# Nanobody replacements at the surface of a DAGKc domain

Target, a DAGKc domain-containing protein from Mesangiospermae (possibly a single domain of it): MEQQPISSQVKINKTQTTLTLTTTDGKLRWNDGSRERCITIEREVLGFGIEEKEGFLVRVKALVEKESGSCIIRGGGIDKGGGKGIRKREDFLFQFFDEDSFKIFCQKFREFLDSLDRPKRLLVIVNPFGGKRIALKIYNDEVKPLLDAADIEYTMQETQYQLHAKEIVRSLDLSRYDGVVCVSGDGILVEVVNGLLERKDWDTAIKMPLGIVLAGLLLY

Starting nanobody: QVQLQESGGGLVQAGGSLRLSCAASGSTSGIVIMGWYRQAPGKLRELVAAISRSGGTFYADSVKGRFTISRDNAKNTVYLQMNSLKAEDTAVYYCNALDRRGWWVSFYWGQGTQVTVSS

Structure prediction before any mutation:
Amino acid sequence: MEQQPISSQVKINKTQTTLTLTTTDGKLRWNDGSRERCITIEREVLGFGIEEKEGFLVRVKALVEKESGSCIIRGGGIDKGGGKGIRKREDFLFQFFDEDSFKIFCQKFREFLDSLDRPKRLLVIVNPFGGKRIALKIYNDEVKPLLDAADIEYTMQETQYQLHAKEIVRSLDLSRYDGVVCVSGDGILVEVVNGLLERKDWDTAIKMPLGIVLAGLLLY
Amino acid sequence: QVQLQESGGGLVQAGGSLRLSCAASGSTSGIVIMGWYRQAPGKLRELVAAISRSGGTFYADSVKGRFTISRDNAKNTVYLQMNSLKAEDTAVYYCNALDRRGWWVSFYWGQGTQVTVSS
């Protein structure tokens, strides 16, 4: 099916502008009064919501790469070549002027976000003693807010002793989760892999998506 | 994609030594942990040793003091030096790499190399 851009007149930060959703390249574009803004939905949008009490208001929850002024395609991902990347948590509030434009935009934006096949249910395993003992702070300050903004369902479980993460995943009901995220330390990841391999269904279990947030991480 | 190629397995007398090598190729910049697992017939695959990009090492209790894992980052190669080999070390040894892209980790496995320790 050929896809066409969806454009609507909106107000953002007291500036009236055109907001354009282009599903062919996955971009959201508008002019902020001084320059053309462009964010890549797959990389920079966590989710969106509707502020019902303020009419046709859409809040786009984003994690924006700092100082990007164009929609030029870069290499994949956020590979910083061993250096630090900077992303900024930012909400964009778009006020639509008419109901039809608002409904069409929300429908198409939701459809595009759903097409990204993002994980929806995660187990987050936190080792409070790992990562120079800051793992709970990382979880509370960085991981949890991002998962909430992305509308990801998650269960958090703290490890209580060495090898506890291994025990958790050895008995894990894989049908309940789309992935496992480890908060902090190389050791917790090794424990998780070892536990998955000890399962009778190990050859299916090791296909479970695994994520890791390392102590001292500078990246989102 | 990451491809892993093991080498160095073979037949060795008890008390002897072998050095396993595993070279990673492809898109390797995201690899955060490489290591060795082993599987004897009828048994589950078990961790032998792992090494993180930062140099942290992990060993199974059964091999501590006898095996040493090391990494050559320039060659994207991990080595397992196996000393004082015992009959119970007989297994297929699999190289493993954990490749991180963003938050997510993908598992890559080599095809395995046989280590046989004769008494």
């Amino acid at each position: 099916m050929e896809q066409q851009p969806i454009s609507s007149q909106v107000k953002i930060n007291k500036t009236q502008t055109t907001l354009t959703l282009t599903t062919t390249d996955g971009k959201l574009r508008w002019n902020d009064g001084s320059r053309e803004r462009c964010i890549t939905i797959e990389r920079e949008v966590l989710g969106f919501g509707i502020e019902e009490k303020e009419g046709f208001l859409v809040r786009v929850k984003a994690l924006v790469e700092k100082e990007s002024g164009s929609c030029i395609i870069r290499g994949g991902g956020i590979d910083k070549g061993g250096g630090k990347g900077i992303r900024k948590r930012e909400d964009f509030l778009f006020q639509f002027f008419d109901e039809d434009s608002f409904k069409i935009f929300c429908q198409k934006f939701r459809e595009f976000l759903d097409s990204l096949d993002r994980p929806k249910r995660l187990l987050v395993i936190v080792n409070p003693f790992g990562g120079k003992r800051i793992a709970l702070k990382i979880y509370n300050d960085e991981v949890k807010p991002l998962l909430d903004a992305a509308d990801i369902e998650y269960t958090m479980q703290e490890t209580q002793y060495q090898l506890h993460a291994k025990e958790i995943v050895r008995s894990l009901d894989l049908s309940r989760y789309d992935g496992v995220v480890c908060v902090s330390g190389d050791g917790i990841l090794v424990e998780v892999v070892n536990g998955l391999l000890e399962r009778k269904d190990w050859d299916t279990a090791i296909k479970m998506p695994l994520g890791i947030v390392l102590a001292g991480l500078l990246l989102y | 994609q990451v491809q892993l190629q093991e080498s160095g397995g073979g037949l060795v007398q008890a008390g002897g030594s072998l050095r396993l090598s595993c070279a990673a190729s492809g898109s390797t910049s995201g690899i955060v942990i490489m290591g060795w697992y082993r599987q004897a017939p009828g048994k589950l695959r078990e961790l032998v040793a792992a090494i993180s990009r930062s140099g942290g090492t992990f060993y199974a209790d059964s091999v501590k003091g006898r095996f040493t894992i090391s990494r050559d980052n320039a060659k994207n190669t991990v080595y397992l030096q196996m000393n004082s080999l015992k009959a119970e070390d007989t297994a297929v040894y699999y190289c493993n790499a954990l490749d991180r892209r963003g938050w997510w980790v993908s598992f890559y496995w080599g095809q395995g190399t046989q280590v046989t320790v004769s008494s």

The site combines a helix, carrying target residues Asp186 to Glu198, with a strand running through Leu210, Gly211 and Ile212. The nanobody's CDR1, CDR2 and framework cover the helix, while CDR3 reaches both elements and pairs with the strand through backbone hydrogen bonds. Numbering is sequential along each chain and follows no antibody scheme.

All structures and binding outcomes here are computational predictions, and none comes from an assay. Each trial makes replacements in the reference, the best nanobody so far, and is compared with it.

## The helix face and strand edge

Trial 1 combines A50T, S52Y, F58R and W104Q. Binder Ala50, Ser52 and Phe58 meet the target helix around Asp186 and Val190, while binder Trp104 lies against target Pro119 and the strand. The predicted effect is negative. No reliable pose emerges; larger side chains at 50 and 52 may crowd the helix, but no replacement is isolated.

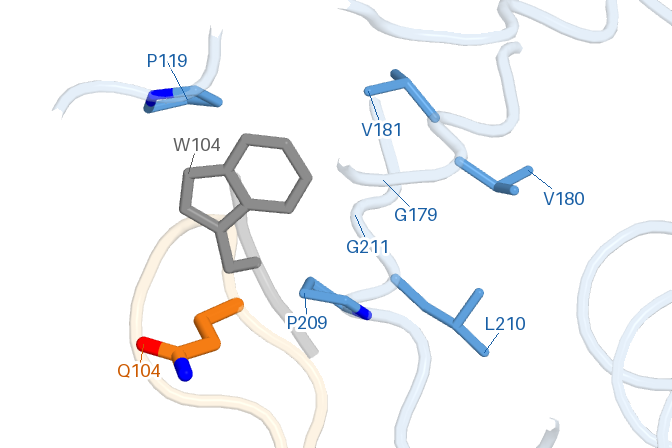
W104Q beside target Pro119, Val181 and Pro209 to Gly211, with the old side chain gray, the new one orange and target residues blue. In every panel, a dashed line is a polar contact in that particular model; the text goes by what most predictions agree on, which may be fewer bonds.

Trial 2 makes I33Q, F58Y and L98M, at positions that together cover target Asp186, Gly187, Leu189 and Val190. The variant is inferior by the score. Its placement is uncertain, and one possible cost is setting a polar glutamine against nonpolar helix residues.

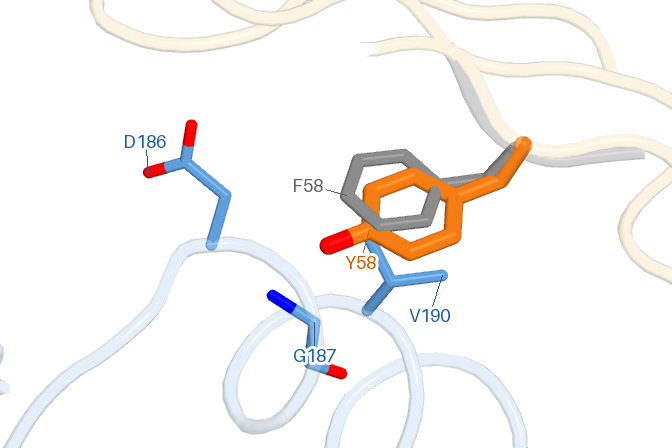
F58Y, overlaid on the earlier pose, near target Asp186, Gly187 and Val190.

Trial 3 introduces W103P and W104I. Both tryptophans contact target Val181, and the backbone of binder Trp103 bonds to that of target Ile212. The predicted effect is strongly negative, and the complex cannot be modelled with confidence. Proline lacks an amide hydrogen and restricts the backbone, so it plausibly disrupts strand pairing.

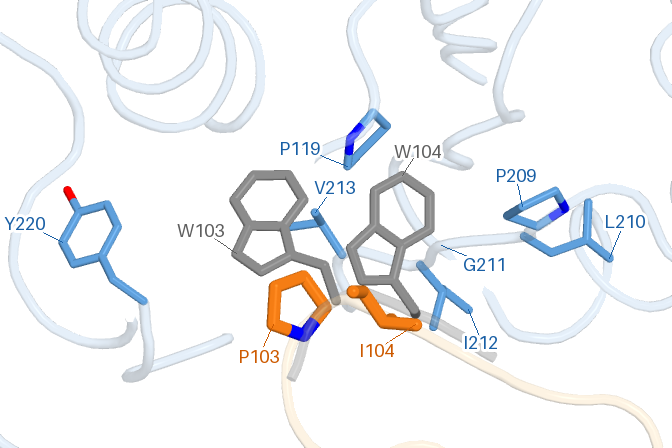
W103P and W104I, overlaid on the earlier pose, along target Pro209 to Val213.

Trial 4 tests W103I, V105I and F107L. Binder Trp103 reaches target Val143, Leu146, Val181 and Val213; binder Val105 pairs with target Leu210; and binder Phe107 touches target Val193 and Leu210. This design is far superior by the score and becomes the reference. Both strand-pairing bonds persist, and binder Ile105 gains target Leu189 and Ile212. Position 103 sheds its side-chain packing, Leu107 keeps only target Val193, and binder Arg100 loses a hydrogen bond. Compact aliphatic residues may fit better between helix and strand, although the credit belongs to the set.

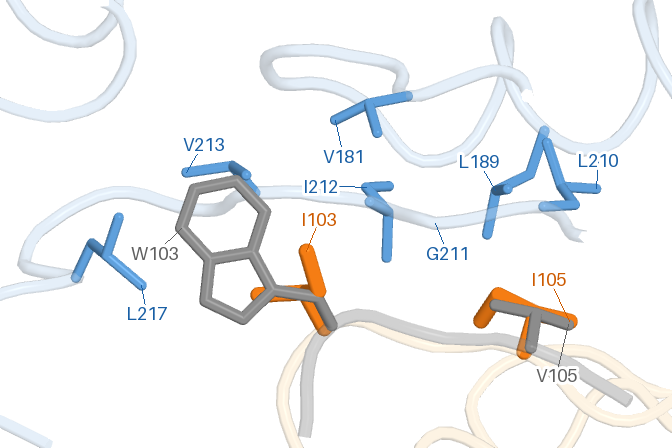
W103I and V105I with target Val181, Leu189 and Leu210 to Val213.

## CDR3 and the neighboring loops

Trial 5 pairs V32I with G102D. Binder Val32 grazes target Leu189, and binder Gly102 has no steady partner. The predicted effect is positive, so both replacements enter the reference. Asp102 forms a salt bridge with target Arg87, Ile32 brushes target Leu189 and Ile212, and binder Arg100 regains its bond to the target Ile212 backbone. Charge pairing is a likely contributor, though it is not tested alone.

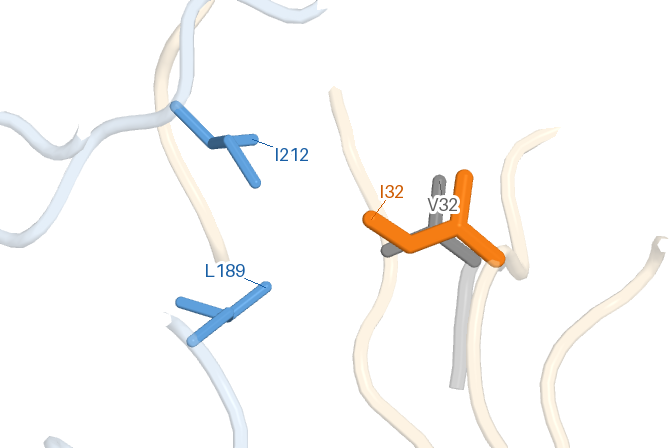
V32I near target Leu189 and Ile212.

Trial 6 applies F58Y, L98V and D102L. Binder Phe58 and Leu98 rest on the helix, and binder Asp102 pairs with target Arg87. By the score, the result is far inferior. The nanobody adopts another pose, with Leu102 against target Arg43 to Leu46 and no steady contact at binder positions 58 or 98. Exchanging a charge for a nonpolar group while shortening a helix contact may encourage the shift.

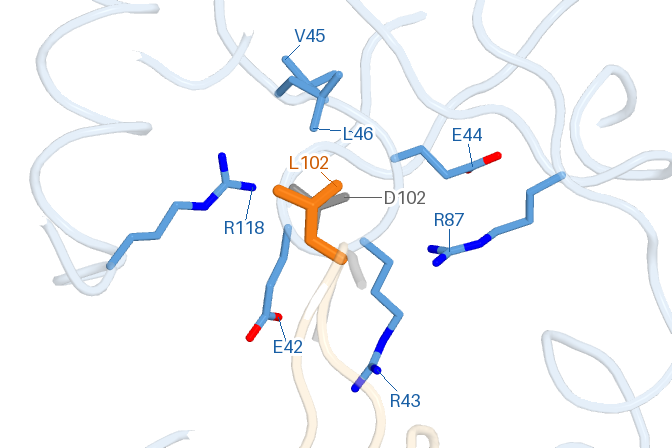
D102L, with the old binder overlaid on the new pose, near target Glu42 to Leu46 and Arg87.

Trial 7 comprises I32V, L98W, R100W and D102I. The old residues at 32 and 98 meet target Leu189, the former only lightly; those at 100 and 102 engage target Ile212 and Arg87, respectively. A large negative effect is predicted, with no dependable pose. Tryptophan may be too bulky at 98, and isoleucine cannot form the salt bridge.

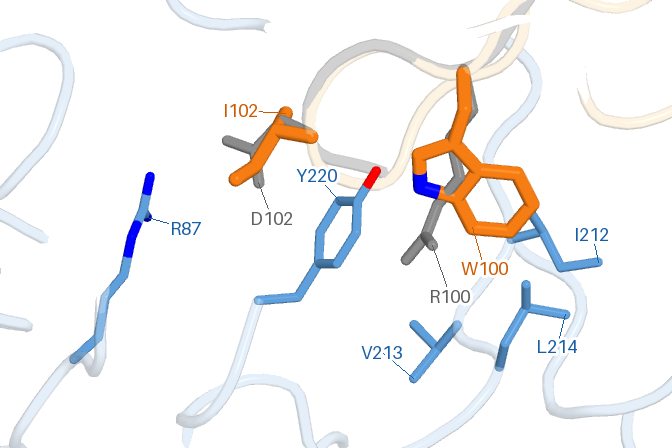
D102I and R100W, overlaid on the earlier pose, near target Arg87, Ile212 and Leu214.

Trial 8 makes A50L, F58Y and I105T. Binder Ala50 and Phe58 share target Val190, while binder Ile105 spans target Leu189, Leu210 and Ile212. The variant is far inferior by the score and cannot be placed reliably. Crowding at 50 or a hydroxyl in the nonpolar site at 105 could be responsible; Tyr58 also recurs from earlier inferior variants.

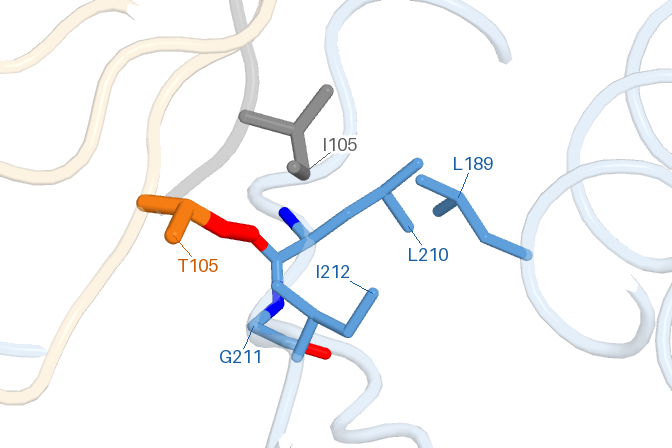
I105T among target Leu189 and Leu210 to Ile212.

Trial 9 combines I32M, I33R, R100L and W104L. Binder Ile32 skims the site, and Ile33 covers target Asp186, Leu189 and Val190; the binder's Arg100 and Trp104 lie along the strand. The predicted effect is strongly negative. Without a trustworthy pose the cause is open, but, as in trial 2, a polar residue at 33 may suit the helix poorly.

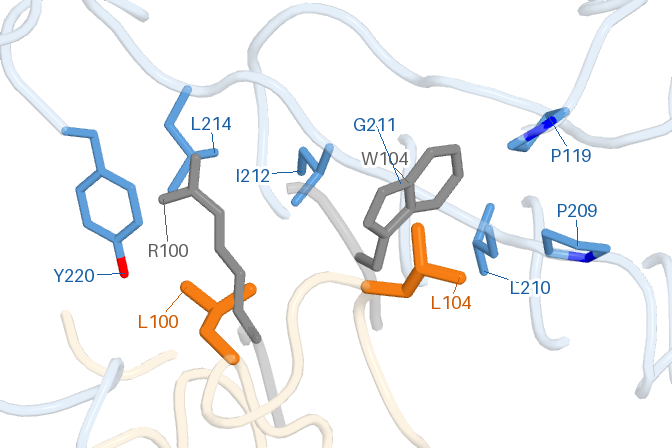
W104L and R100L, overlaid on the earlier pose, near target Pro119, Leu210 and Ile212.

## The rim around target Asp186 and Arg87

Trial 10 introduces F58T, D99E and R100L. Binder Phe58 covers the helix near target Asp186, binder Asp99 lacks a steady contact, and binder Arg100 bonds to the target Ile212 backbone. The predicted effect is about neutral, and the reference stays. Leu100 retains packing against target Ile212, Thr58 only grazes target Val190, and binder Ser52 releases target Asp186. The lost hydrogen bonds therefore seem dispensable, or are offset by binder Tyr37 reaching target Val193.

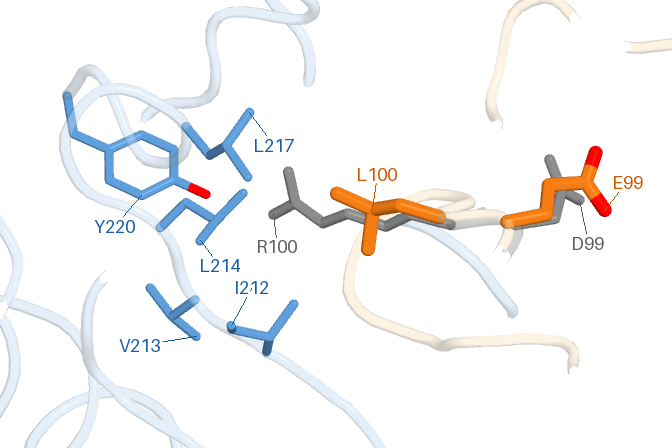
R100L and D99E near target Ile212 to Leu214, Leu217 and Tyr220.

Trial 11 tests L98M, D102Q and W104T. The old residues contact, respectively, the target's Leu189 and Val193, its Arg87, and its patch around Pro119 and Pro209. The variant is roughly equal by the score and is not retained. Met98 keeps the helix contacts, whereas Gln102 and Thr104 touch the target only lightly. Neither the salt bridge nor the large ring appears essential in this combination.

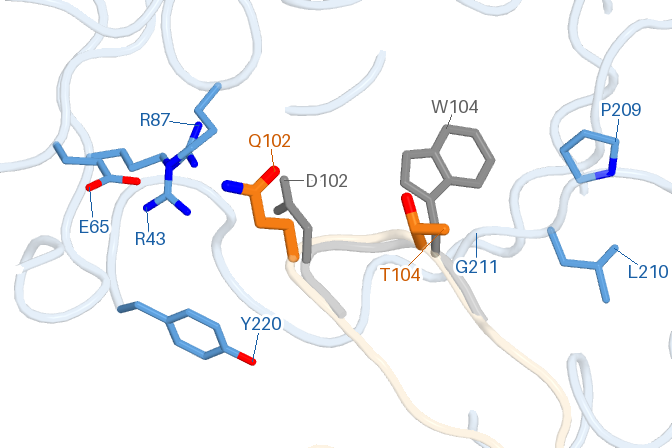
W104T and D102Q near target Arg87 and Pro209 to Gly211.

Trial 12 applies F58T, R100L and D102G to residues touching the target's helix, Ile212 and Arg87, respectively. Here the predicted effect is negative. Binder Leu100 and Gly102 make backbone bonds to target Arg43, and Gly102 another to target Arg87, but the salt bridge disappears, as do hydrogen bonds to target Asp186 and Asn194. Since trial 10 tolerates the first two replacements alongside D99E, suspicion falls on glycine, which may loosen the loop.

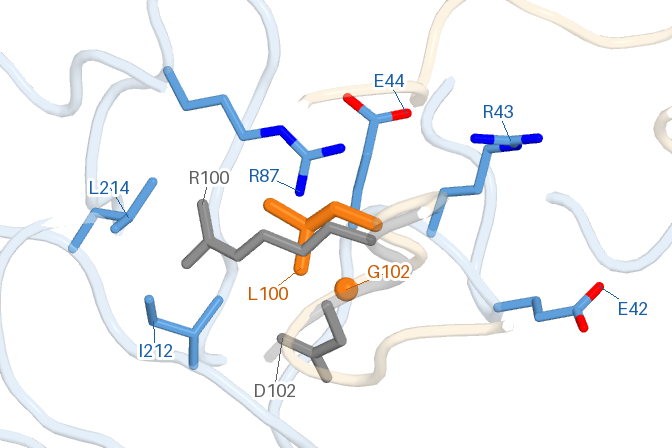
R100L and D102G, with the old binder overlaid on the new pose, near target Arg43, Arg87 and Ile212.

Trial 13 makes S52H, L98N, R100F and D102W, where the old partners include target Asp186, Leu189, Ile212 and Arg87, in that order. The design proves far inferior by the score. In an altered pose, Trp102 lies against target Leu46, Arg118, Ala150 and Ile152, His52 meets target Tyr220, and Asn98 has no stable partner. As in trial 6, a hydrophobic residue at 102 with less packing at 98 may draw the nanobody elsewhere.

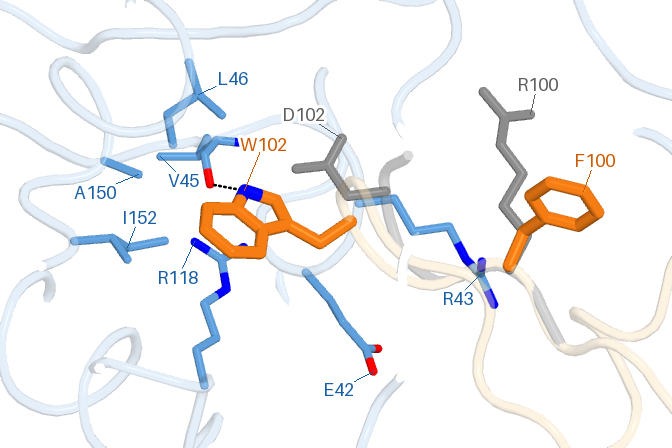
D102W and R100F, with the old binder overlaid on the new pose, near target Arg43, Leu46, Arg118 and Ile152.

## CDR2 and the CDR3 turn

Trial 14 pairs G56R with L98M. Binder Gly56 makes no lasting contact, and binder Leu98 rests on target Leu189 and Val193. The score is essentially unchanged, leaving the reference in place. Met98 keeps the same partners and Arg56 merely brushes target Asp186 and Gly187, consistent with methionine being a workable substitute for leucine.

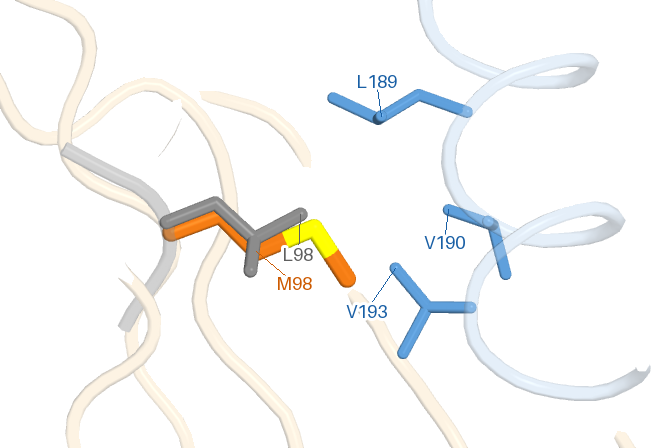
L98M against target Leu189, Val190 and Val193.

Trial 15 combines G56R and R101E, both at positions without steady target partners. The predicted effect is again about neutral, and neither is kept. Arg56 now forms a salt bridge with target Asp186, while binder Phe58 loses that residue and binder Arg100 loses its hydrogen bond. These changes may cancel, or the ion pair may gain little over contact with water.

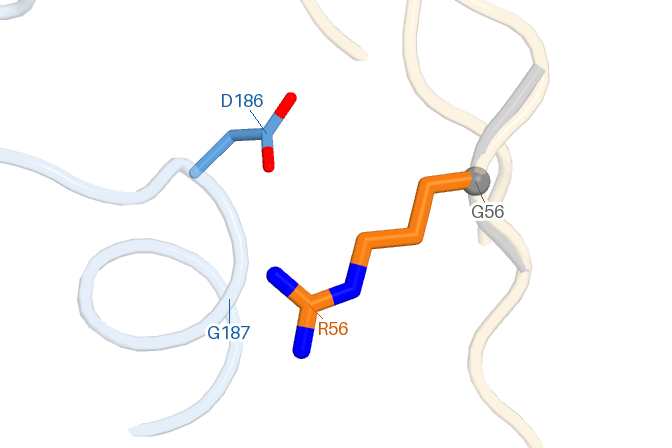
G56R near target Asp186 and Gly187.

Trial 16 introduces R101H and D102E; of the old residues, only Asp102 has a steady partner, target Arg87. The variant is comparable by the score, so the reference stands. Glu102 preserves the salt bridge and His101 grazes target Gly82, suggesting that either acid can serve at 102.

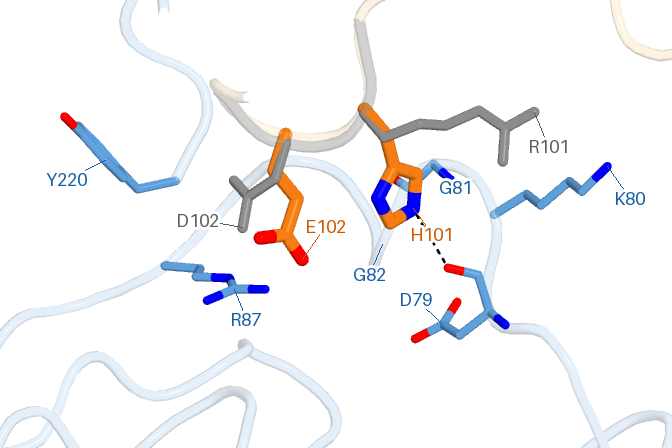
D102E and R101H near target Asp79 to Gly82 and Arg87.

Trial 17 makes F58D, L98M, R100L and R101E. In the binder, Phe58 and Leu98 lie on the helix, Arg101 has no regular partner, and Arg100 contacts target Ile212 and Leu214. The predicted effect is positive, and all four replacements are carried forward. Met98 adds target Val190, which Asp58 also touches; Leu100 stays against target Ile212; and binder Tyr37 regains target Val193, while binder Ser52 loses target Asp186. Better helix packing or a more negative charge may help, but the contacts do not settle the cause. Only F58D is previously untried, and its contribution is not isolated.

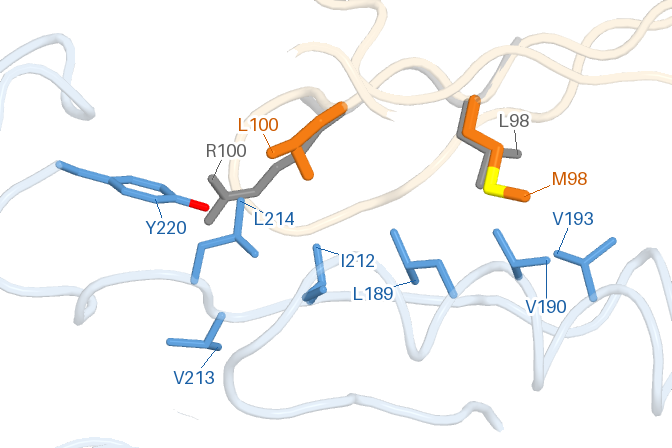
L98M and R100L near target Leu189, Val190, Val193 and Ile212.

## The whole interface

The best design is that of trial 17, which is far superior to the start by the score and has a confidently predicted interface. It carries V32I, F58D, L98M, R100L, R101E, G102D, W103I, V105I and F107L.

Final nanobody: QVQLQESGGGLVQAGGSLRLSCAASGSTSGIIIMGWYRQAPGKLRELVAAISRSGGTDYADSVKGRFTISRDNAKNTVYLQMNSLKAEDTAVYYCNAMDLEDIWISLYWGQGTQVTVSS

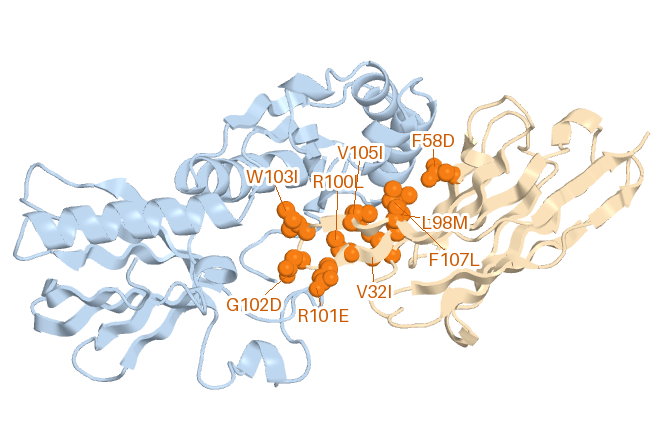
The final complex, with the target pale blue, the binder pale orange and side chains that differ from the start as orange spheres.

The predictions favor a binder that pairs with the target strand and covers the helix with nonpolar side chains. Binder positions 103 and 105 supply backbone bonds to target Ile212 and Leu210, and isoleucine suits both. The binder's Ile33, Ala50, Met98 or Leu98, and Leu107 cover the helix, supported by framework Tyr37, Leu44, Leu47 and Trp109, which are never varied. Binder Trp104 packs broadly, although threonine is tolerated in one combination. At 102, an acid complements target Arg87 and glutamine is tolerated, while position 58 need not be aromatic, nor 100 and 101 basic.

The predictions disfavor designs with proline at 103, polar residues at 33 or 105, larger residues at 50 or 52, tyrosine at 58, valine, asparagine or tryptophan at 98, and glycine or hydrophobic residues at 102. Each of these cautions is inferred from replacements made in combination.